# Substitutions in a nanobody directed at a clostridial DUF4314 protein

The target is a DUF4314 domain-containing protein from Clostridia.

Target sequence: MQFPSESYLEQLRKQYPKGTKLQLLSMRNETYPILPGTVGEVTHIDDAGSIHMRWENGSSLALIPEIDSFQTVSEAKK

Starting nanobody (VHH), numbered sequentially along the chain: QVQLVESGGGLVQAGGSLRLSCAASGFSVRNNTVGWYRQAPGKQRELVAAISRSGFILYADFVEGRFTISRGNAKNTVYLQMNSLSVEDTAVYYCATDRLTPSGESQLYWGQGTQVTVSS

All structures and binding outcomes described here come from computation, not from experiment.

## I57L

Binder residue I57, in CDR2, only grazes target Q23, and this mutant replaces it with its isomer leucine. With I57L, predicted affinity for the target stays about level with that of the reference (the best design so far, here the starting nanobody).

Leucine makes the same marginal contact, while binder S52 and F56 lose their packing against target V39 and S74, respectively. The position seems too loosely engaged in this design for the exchange to matter, and the substitution is not kept.

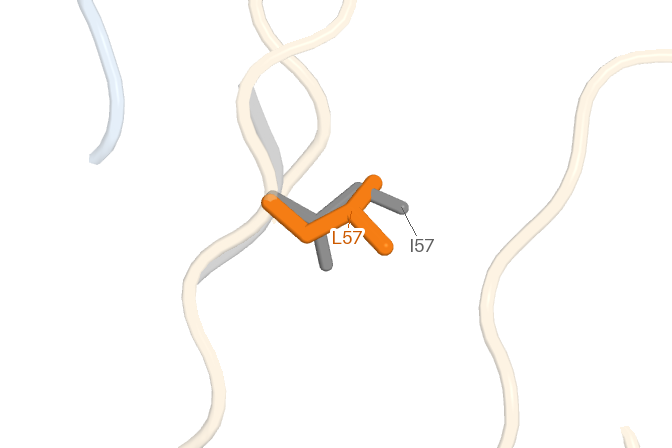
The I57L site, with the old side chain gray and the new one orange; target residues, blue in close-ups, are too distant to appear here. Here and below, any dashes link polar atoms that lie close in one sampled model; the discussion ignores those that don't recur across predictions.

## S106I

In CDR3, binder S106 hydrogen-bonds to the backbone of target P33; isoleucine replaces its hydroxyl with hydrocarbon. The prediction for the S106I mutant is that it binds the target about as well as the reference.

I106 rests against target P33 and S59, but binder L100 loses contact with target N57 and S59, and binder E105 stops packing against target Y32. Gains and losses plausibly cancel. S106 is retained.

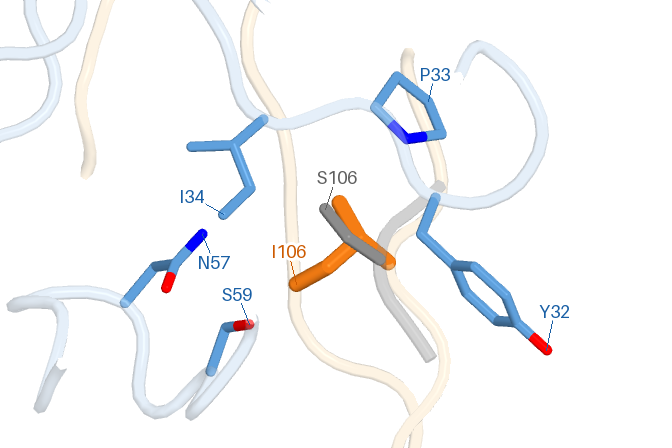
S106I with target Y32, P33, I34, N57 and S59.

## A50N

Binder A50, in CDR2, lies just within reach of target P36 and G37 and is changed to the larger, polar asparagine. For mutant A50N, computed target affinity is far lower than that of the reference.

No reliable binding pose emerges. One possible reason is that the amide has neither room nor hydrogen-bond partners so near the target backbone. Alanine stays.

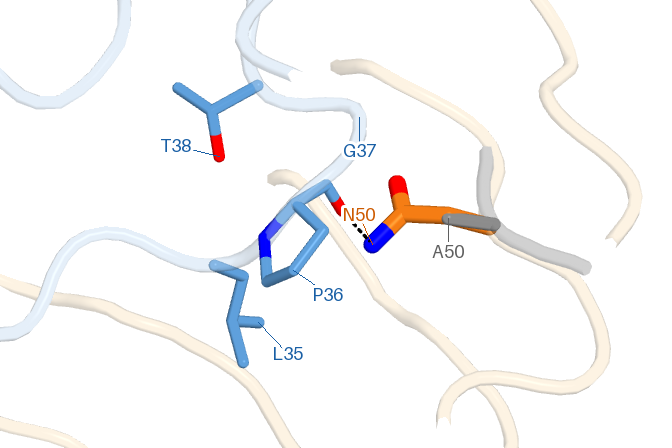
A50N with target L35, P36, G37 and T38.

## F56R

The ring of binder F56, in CDR2, contacts target K21, V39, V73, S74, E75 and K77. If the binder is given arginine here, it is expected to bind the target far worse.

The mutant cannot be placed on the target with confidence. Arginine probably fails to replace the ring against the two valines, and it brings positive charge toward two lysines. The reference is unchanged.

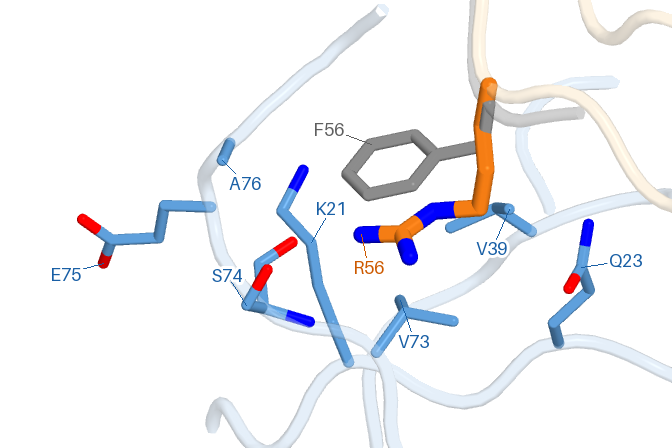
F56R laid onto the earlier design's pose, with target K21, Q23, V39 and V73 to A76.

## F56Y

Binder F56 now becomes tyrosine, adding a hydroxyl to the ring that lies against target V39 and V73. With F56Y, affinity for the target is predicted to increase.

Y56 keeps target V39, V73 and K77 as partners, gives up K21, S74 and E75, and reaches A76. Binder L58 also gains contact with target P36. Tyrosine likely preserves the hydrophobic packing while offering a polar tip to the surroundings. This mutant becomes the reference.

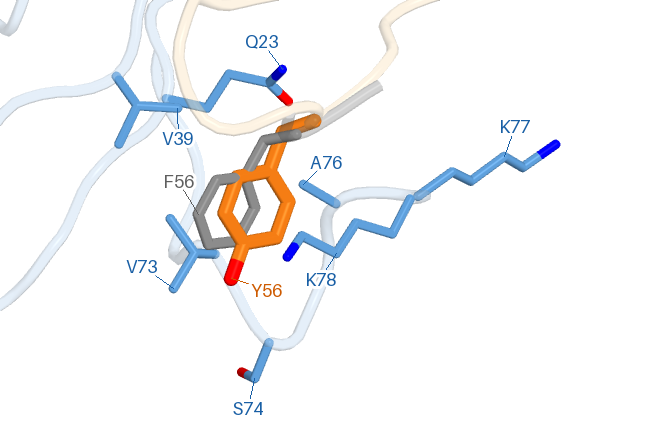
F56Y with target Q23, V39, V73, S74 and A76 to K78.

## I57N

In the new reference, binder I57 lies against target K78. Asparagine substitutes a polar side chain of comparable size. The modelled result for the I57N mutant is that it binds the target about the same.

The asparagine forms a main-chain hydrogen bond with the backbone of target K77 but no longer packs against K78. One interaction may simply offset the other, and the substitution is not adopted.

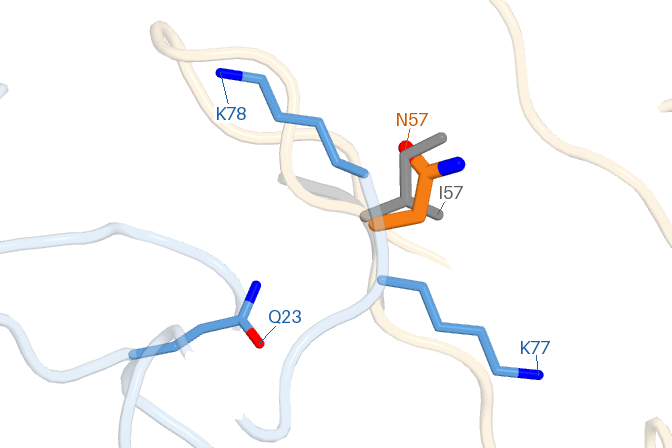
I57N with target Q23, K77 and K78.

## S52L

Binder S52, in CDR2, lightly brushes target G37, T38, V39 and E56. Leucine adds bulk there and removes the hydroxyl. Relative to the reference, mutant S52L has much lower predicted target affinity.

The complex has no dependable pose. Light contact with several neighbors may signal a confined space, which serine fits and leucine overfills. The reference keeps serine.

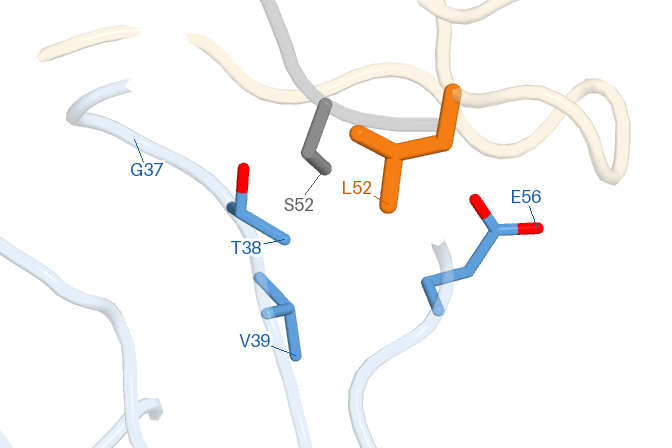
S52L with target G37, T38, V39 and E56.

## T97F

Binder T97, at the start of CDR3, makes only glancing contact with target L35. If the binder receives phenylalanine at this position, it is predicted to bind the target worse.

F97 is just as marginal against target L35, so the contacts do not explain the decline. The ring might disturb the base of CDR3, where neighboring binder D98 engages the target. The substitution is discarded.

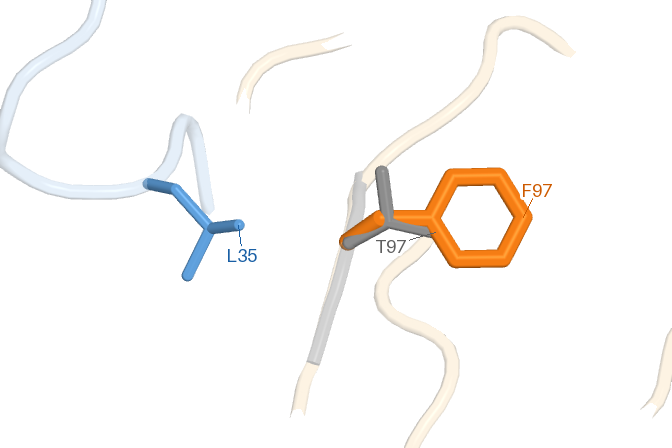
T97F with target L35.

## I57L in the Y56 background

Leucine again replaces binder I57, which now follows a tyrosine and contacts target K78. With I57L in this setting, computed affinity for the target rises.

The backbone of L57 hydrogen-bonds to target Q23 and to the main chain of K77, and the residue packs against both K77 and K78. The backbone of binder S54 gains a bond to target K78 as well. The same substitution was neutral beside F56, which suggests that Y56 helps arrange the target's C-terminal tail for these interactions. The double mutant becomes the reference.

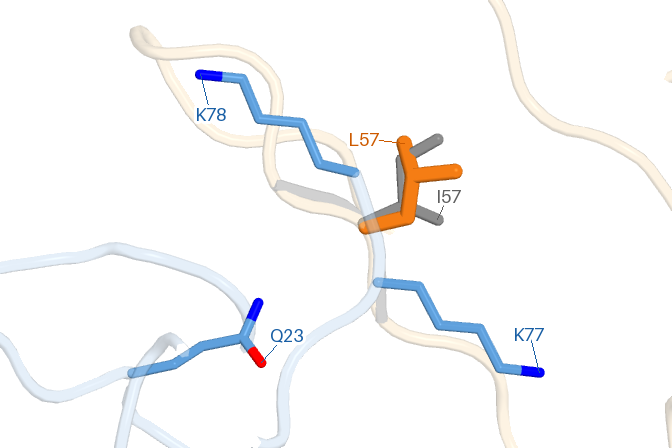
I57L with target Q23, K77 and K78.

## G35L

Binder G35, in CDR1, scarcely reaches target L35. Leucine introduces a side chain where there was none. The prediction for the G35L mutant is that it binds the target far worse.

The nanobody adopts a different pose, with the new leucine only skimming target D47 and A48. The original arrangement probably lacks room for it. Glycine is retained.

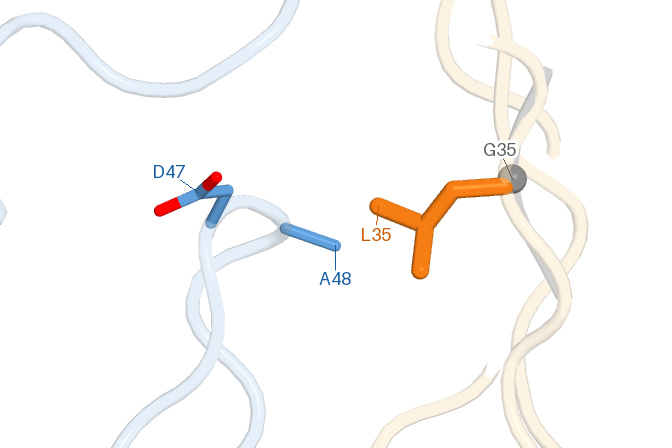
G35L, with the old binder laid onto the new pose, beside target D47 and A48.

## L57V

Binder L57, which bonds through its backbone to target Q23 and K77 and packs against K77 and K78, is shortened to valine. For mutant L57V, modelled target affinity is similar to that of the reference.

Both backbone bonds and the K77 packing persist. Packing against target K78 is lost, as is the bond from binder S106 to target P33. The backbone interactions at position 57 appear to matter more than side-chain length. Leucine stays.

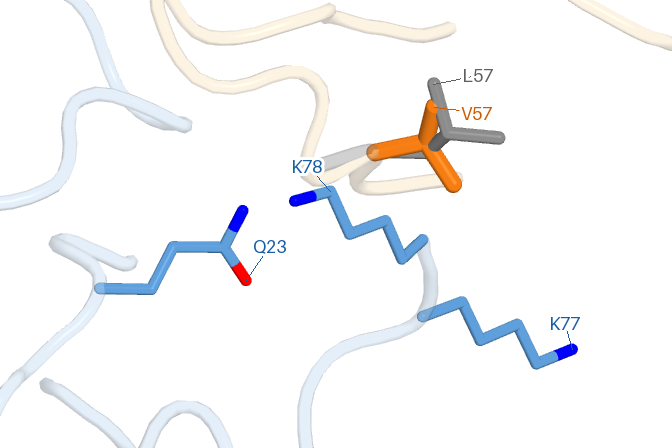
L57V with target Q23, K77 and K78.

## L57Y

The same binder leucine, beside target Q23, K77 and K78, is enlarged to tyrosine. Given L57Y, the binder is expected to bind the target much as before.

Y57 reproduces the bonds and packing of leucine. In the Y56 background, leucine, valine and tyrosine share a backbone bond to target Q23 that isoleucine and asparagine lack, which may be what separates the two groups. The reference remains the same.

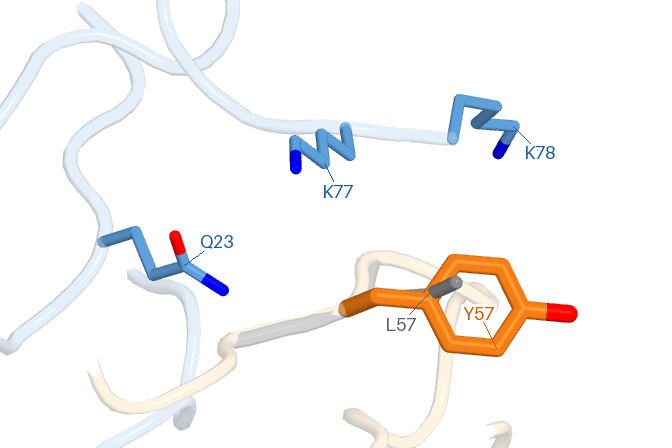
L57Y with target Q23, K77 and K78.

## R53A

Binder R53, in CDR2, lies against target E56 and hydrogen-bonds to it through the backbone. Alanine removes the charge and most of the side chain. With R53A, affinity for the target is expected to increase.

A53 retains both interactions, so the contacts offer no explanation for the gain. The arginine shows no salt bridge to the glutamate, and trimming it may spare the cost of confining a long, flexible side chain. R53A is carried forward.

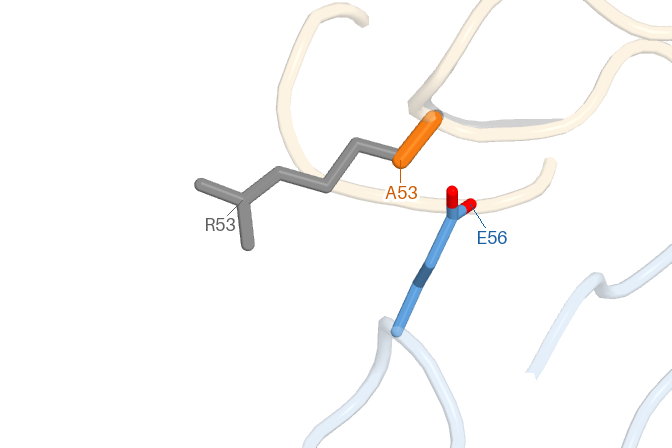
R53A with target E56.

## Y59P

At the end of CDR2, binder Y59 contacts target K77 and is replaced by proline. The computed result for the Y59P mutant is that it binds the target better.

P59 still meets target K77, while binder Y37 and L100 lose their packing against target L35 and N57, respectively. These contacts do not account for the improvement. Proline may restrain the backbone in a shape that suits the target's tail. The substitution joins the reference.

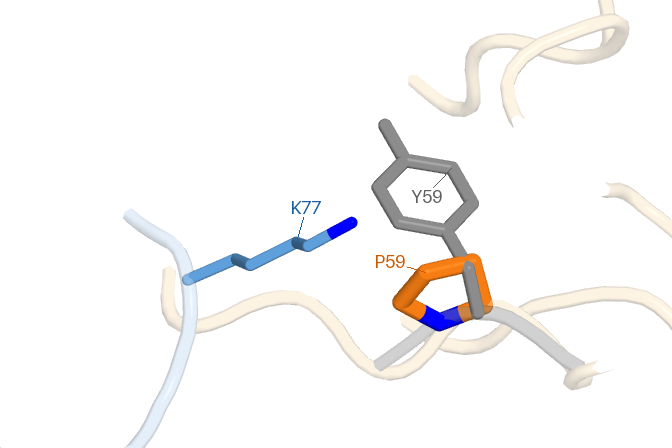
Y59P with target K77.

## Y56D

Binder Y56 now sits against target V39, V73, A76 and K78, and aspartate exchanges its ring for a short acidic group. Compared with the reference, mutant Y56D has far lower predicted target affinity.

No trustworthy pose is obtained. Since charges of both signs fare badly at this position, the likely cause is the loss of aromatic packing on a largely nonpolar patch. Tyrosine is kept.

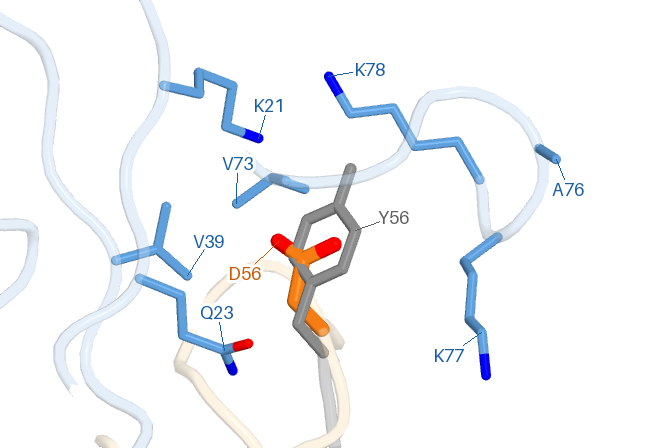
Y56D with target K21, Q23, V39, V73 and A76 to K78.

## E105M

Binder E105, in CDR3, leans on target Y32. If the binder is given the uncharged methionine instead, it is predicted to bind the target about equally well.

M105 contacts the same ring. The interaction seems to need only a side chain of suitable reach, with little dependence on charge. The reference retains glutamate.

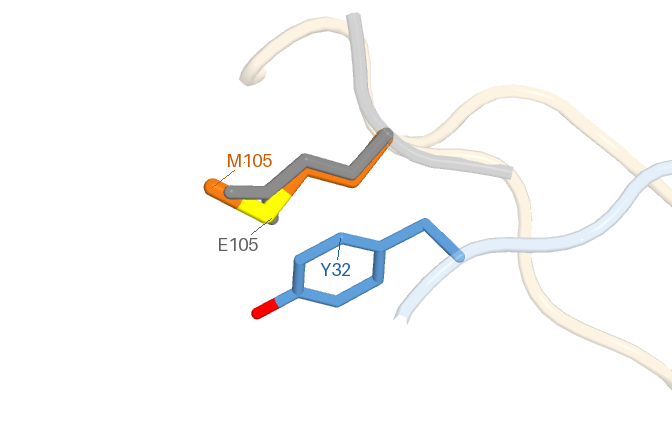
E105M with target Y32.

## S54D

Binder S54, in CDR2, hydrogen-bonds to target E56 through its hydroxyl and to target E56 and K78 through its backbone. When it is replaced by aspartate, computed affinity for the target falls sharply.

The mutant has no well-defined pose. Aspartate cannot ordinarily donate the hydrogen bond that serine does, and its carboxylate probably repels target E56. The substitution is dropped.

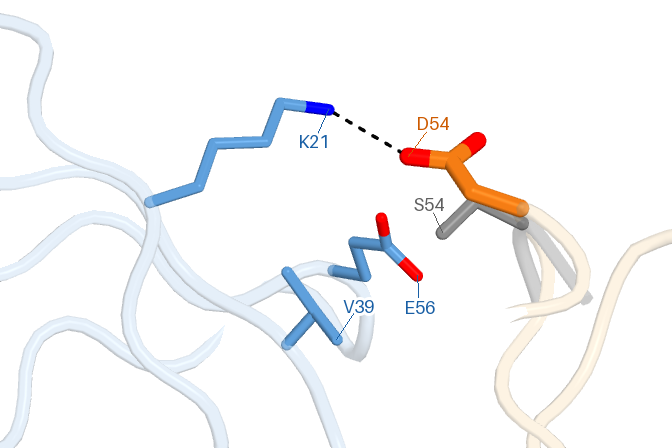
S54D with target K21, V39 and E56.

## S52V

Binder S52, which in this reference packs against target V39, is changed to the branched, nonpolar valine. The prediction for the S52V mutant is that it binds the target far worse.

As with leucine, no convincing pose results. Even a modest increase in bulk may be too much here, although both mutants also remove the hydroxyl and the two effects cannot be separated. Serine is retained.

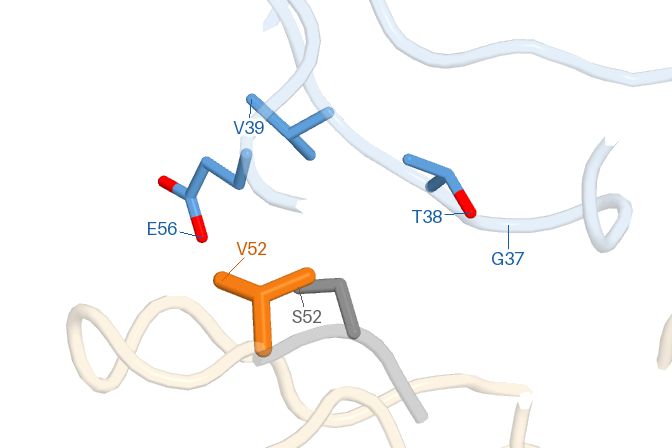
S52V with target G37, T38, V39 and E56.

## R53A, F56Y, I57L and Y59P combined

The best design overall carries these four CDR2 substitutions. It is predicted to bind far better than the starting nanobody, and its interface is modelled with confidence.

Final sequence: QVQLVESGGGLVQAGGSLRLSCAASGFSVRNNTVGWYRQAPGKQRELVAAISASGYLLPADFVEGRFTISRGNAKNTVYLQMNSLSVEDTAVYYCATDRLTPSGESQLYWGQGTQVTVSS

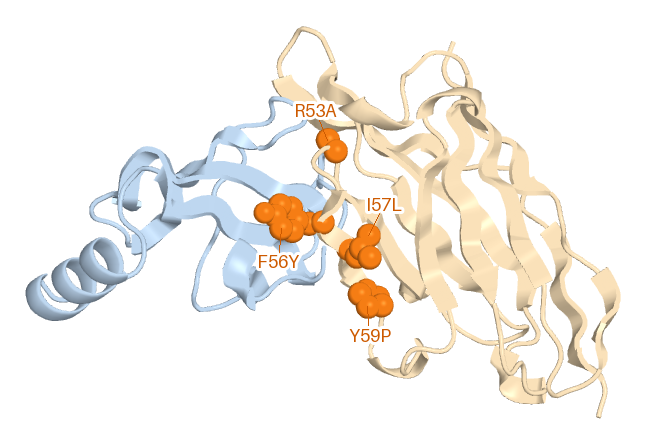
The whole final complex, with the target pale blue, the binder pale orange and the side chains that differ from the start as orange spheres.

The predictions favor an aromatic residue at binder position 56, tyrosine over phenylalanine, covering target V39 and V73. Beside that tyrosine, they favor a residue at 57 whose backbone bonds to target Q23 and K77; leucine, valine and tyrosine serve about equally. Serine is preferred at binder 52, against target V39, and at 54, where it bonds to target E56. Alanine at 53 and proline at 59 are favored over the larger starting residues, for reasons the contacts leave open.

Outside CDR2, binder T33, D98 and L108 gather around target L35, with T33 bonding to target T38 and D98 to target N57 and the L35 backbone. These positions, like binder L58 and L100, are not varied, so their preferences remain unknown. Binder positions 105 and 106 each tolerate the hydrophobic replacement tried, without benefit.

The predictions argue against a charged residue at binder 56, an acidic one at 54, and added bulk at 35, 50, 52 or 97, where sparse contact with the target should not be read as space to fill.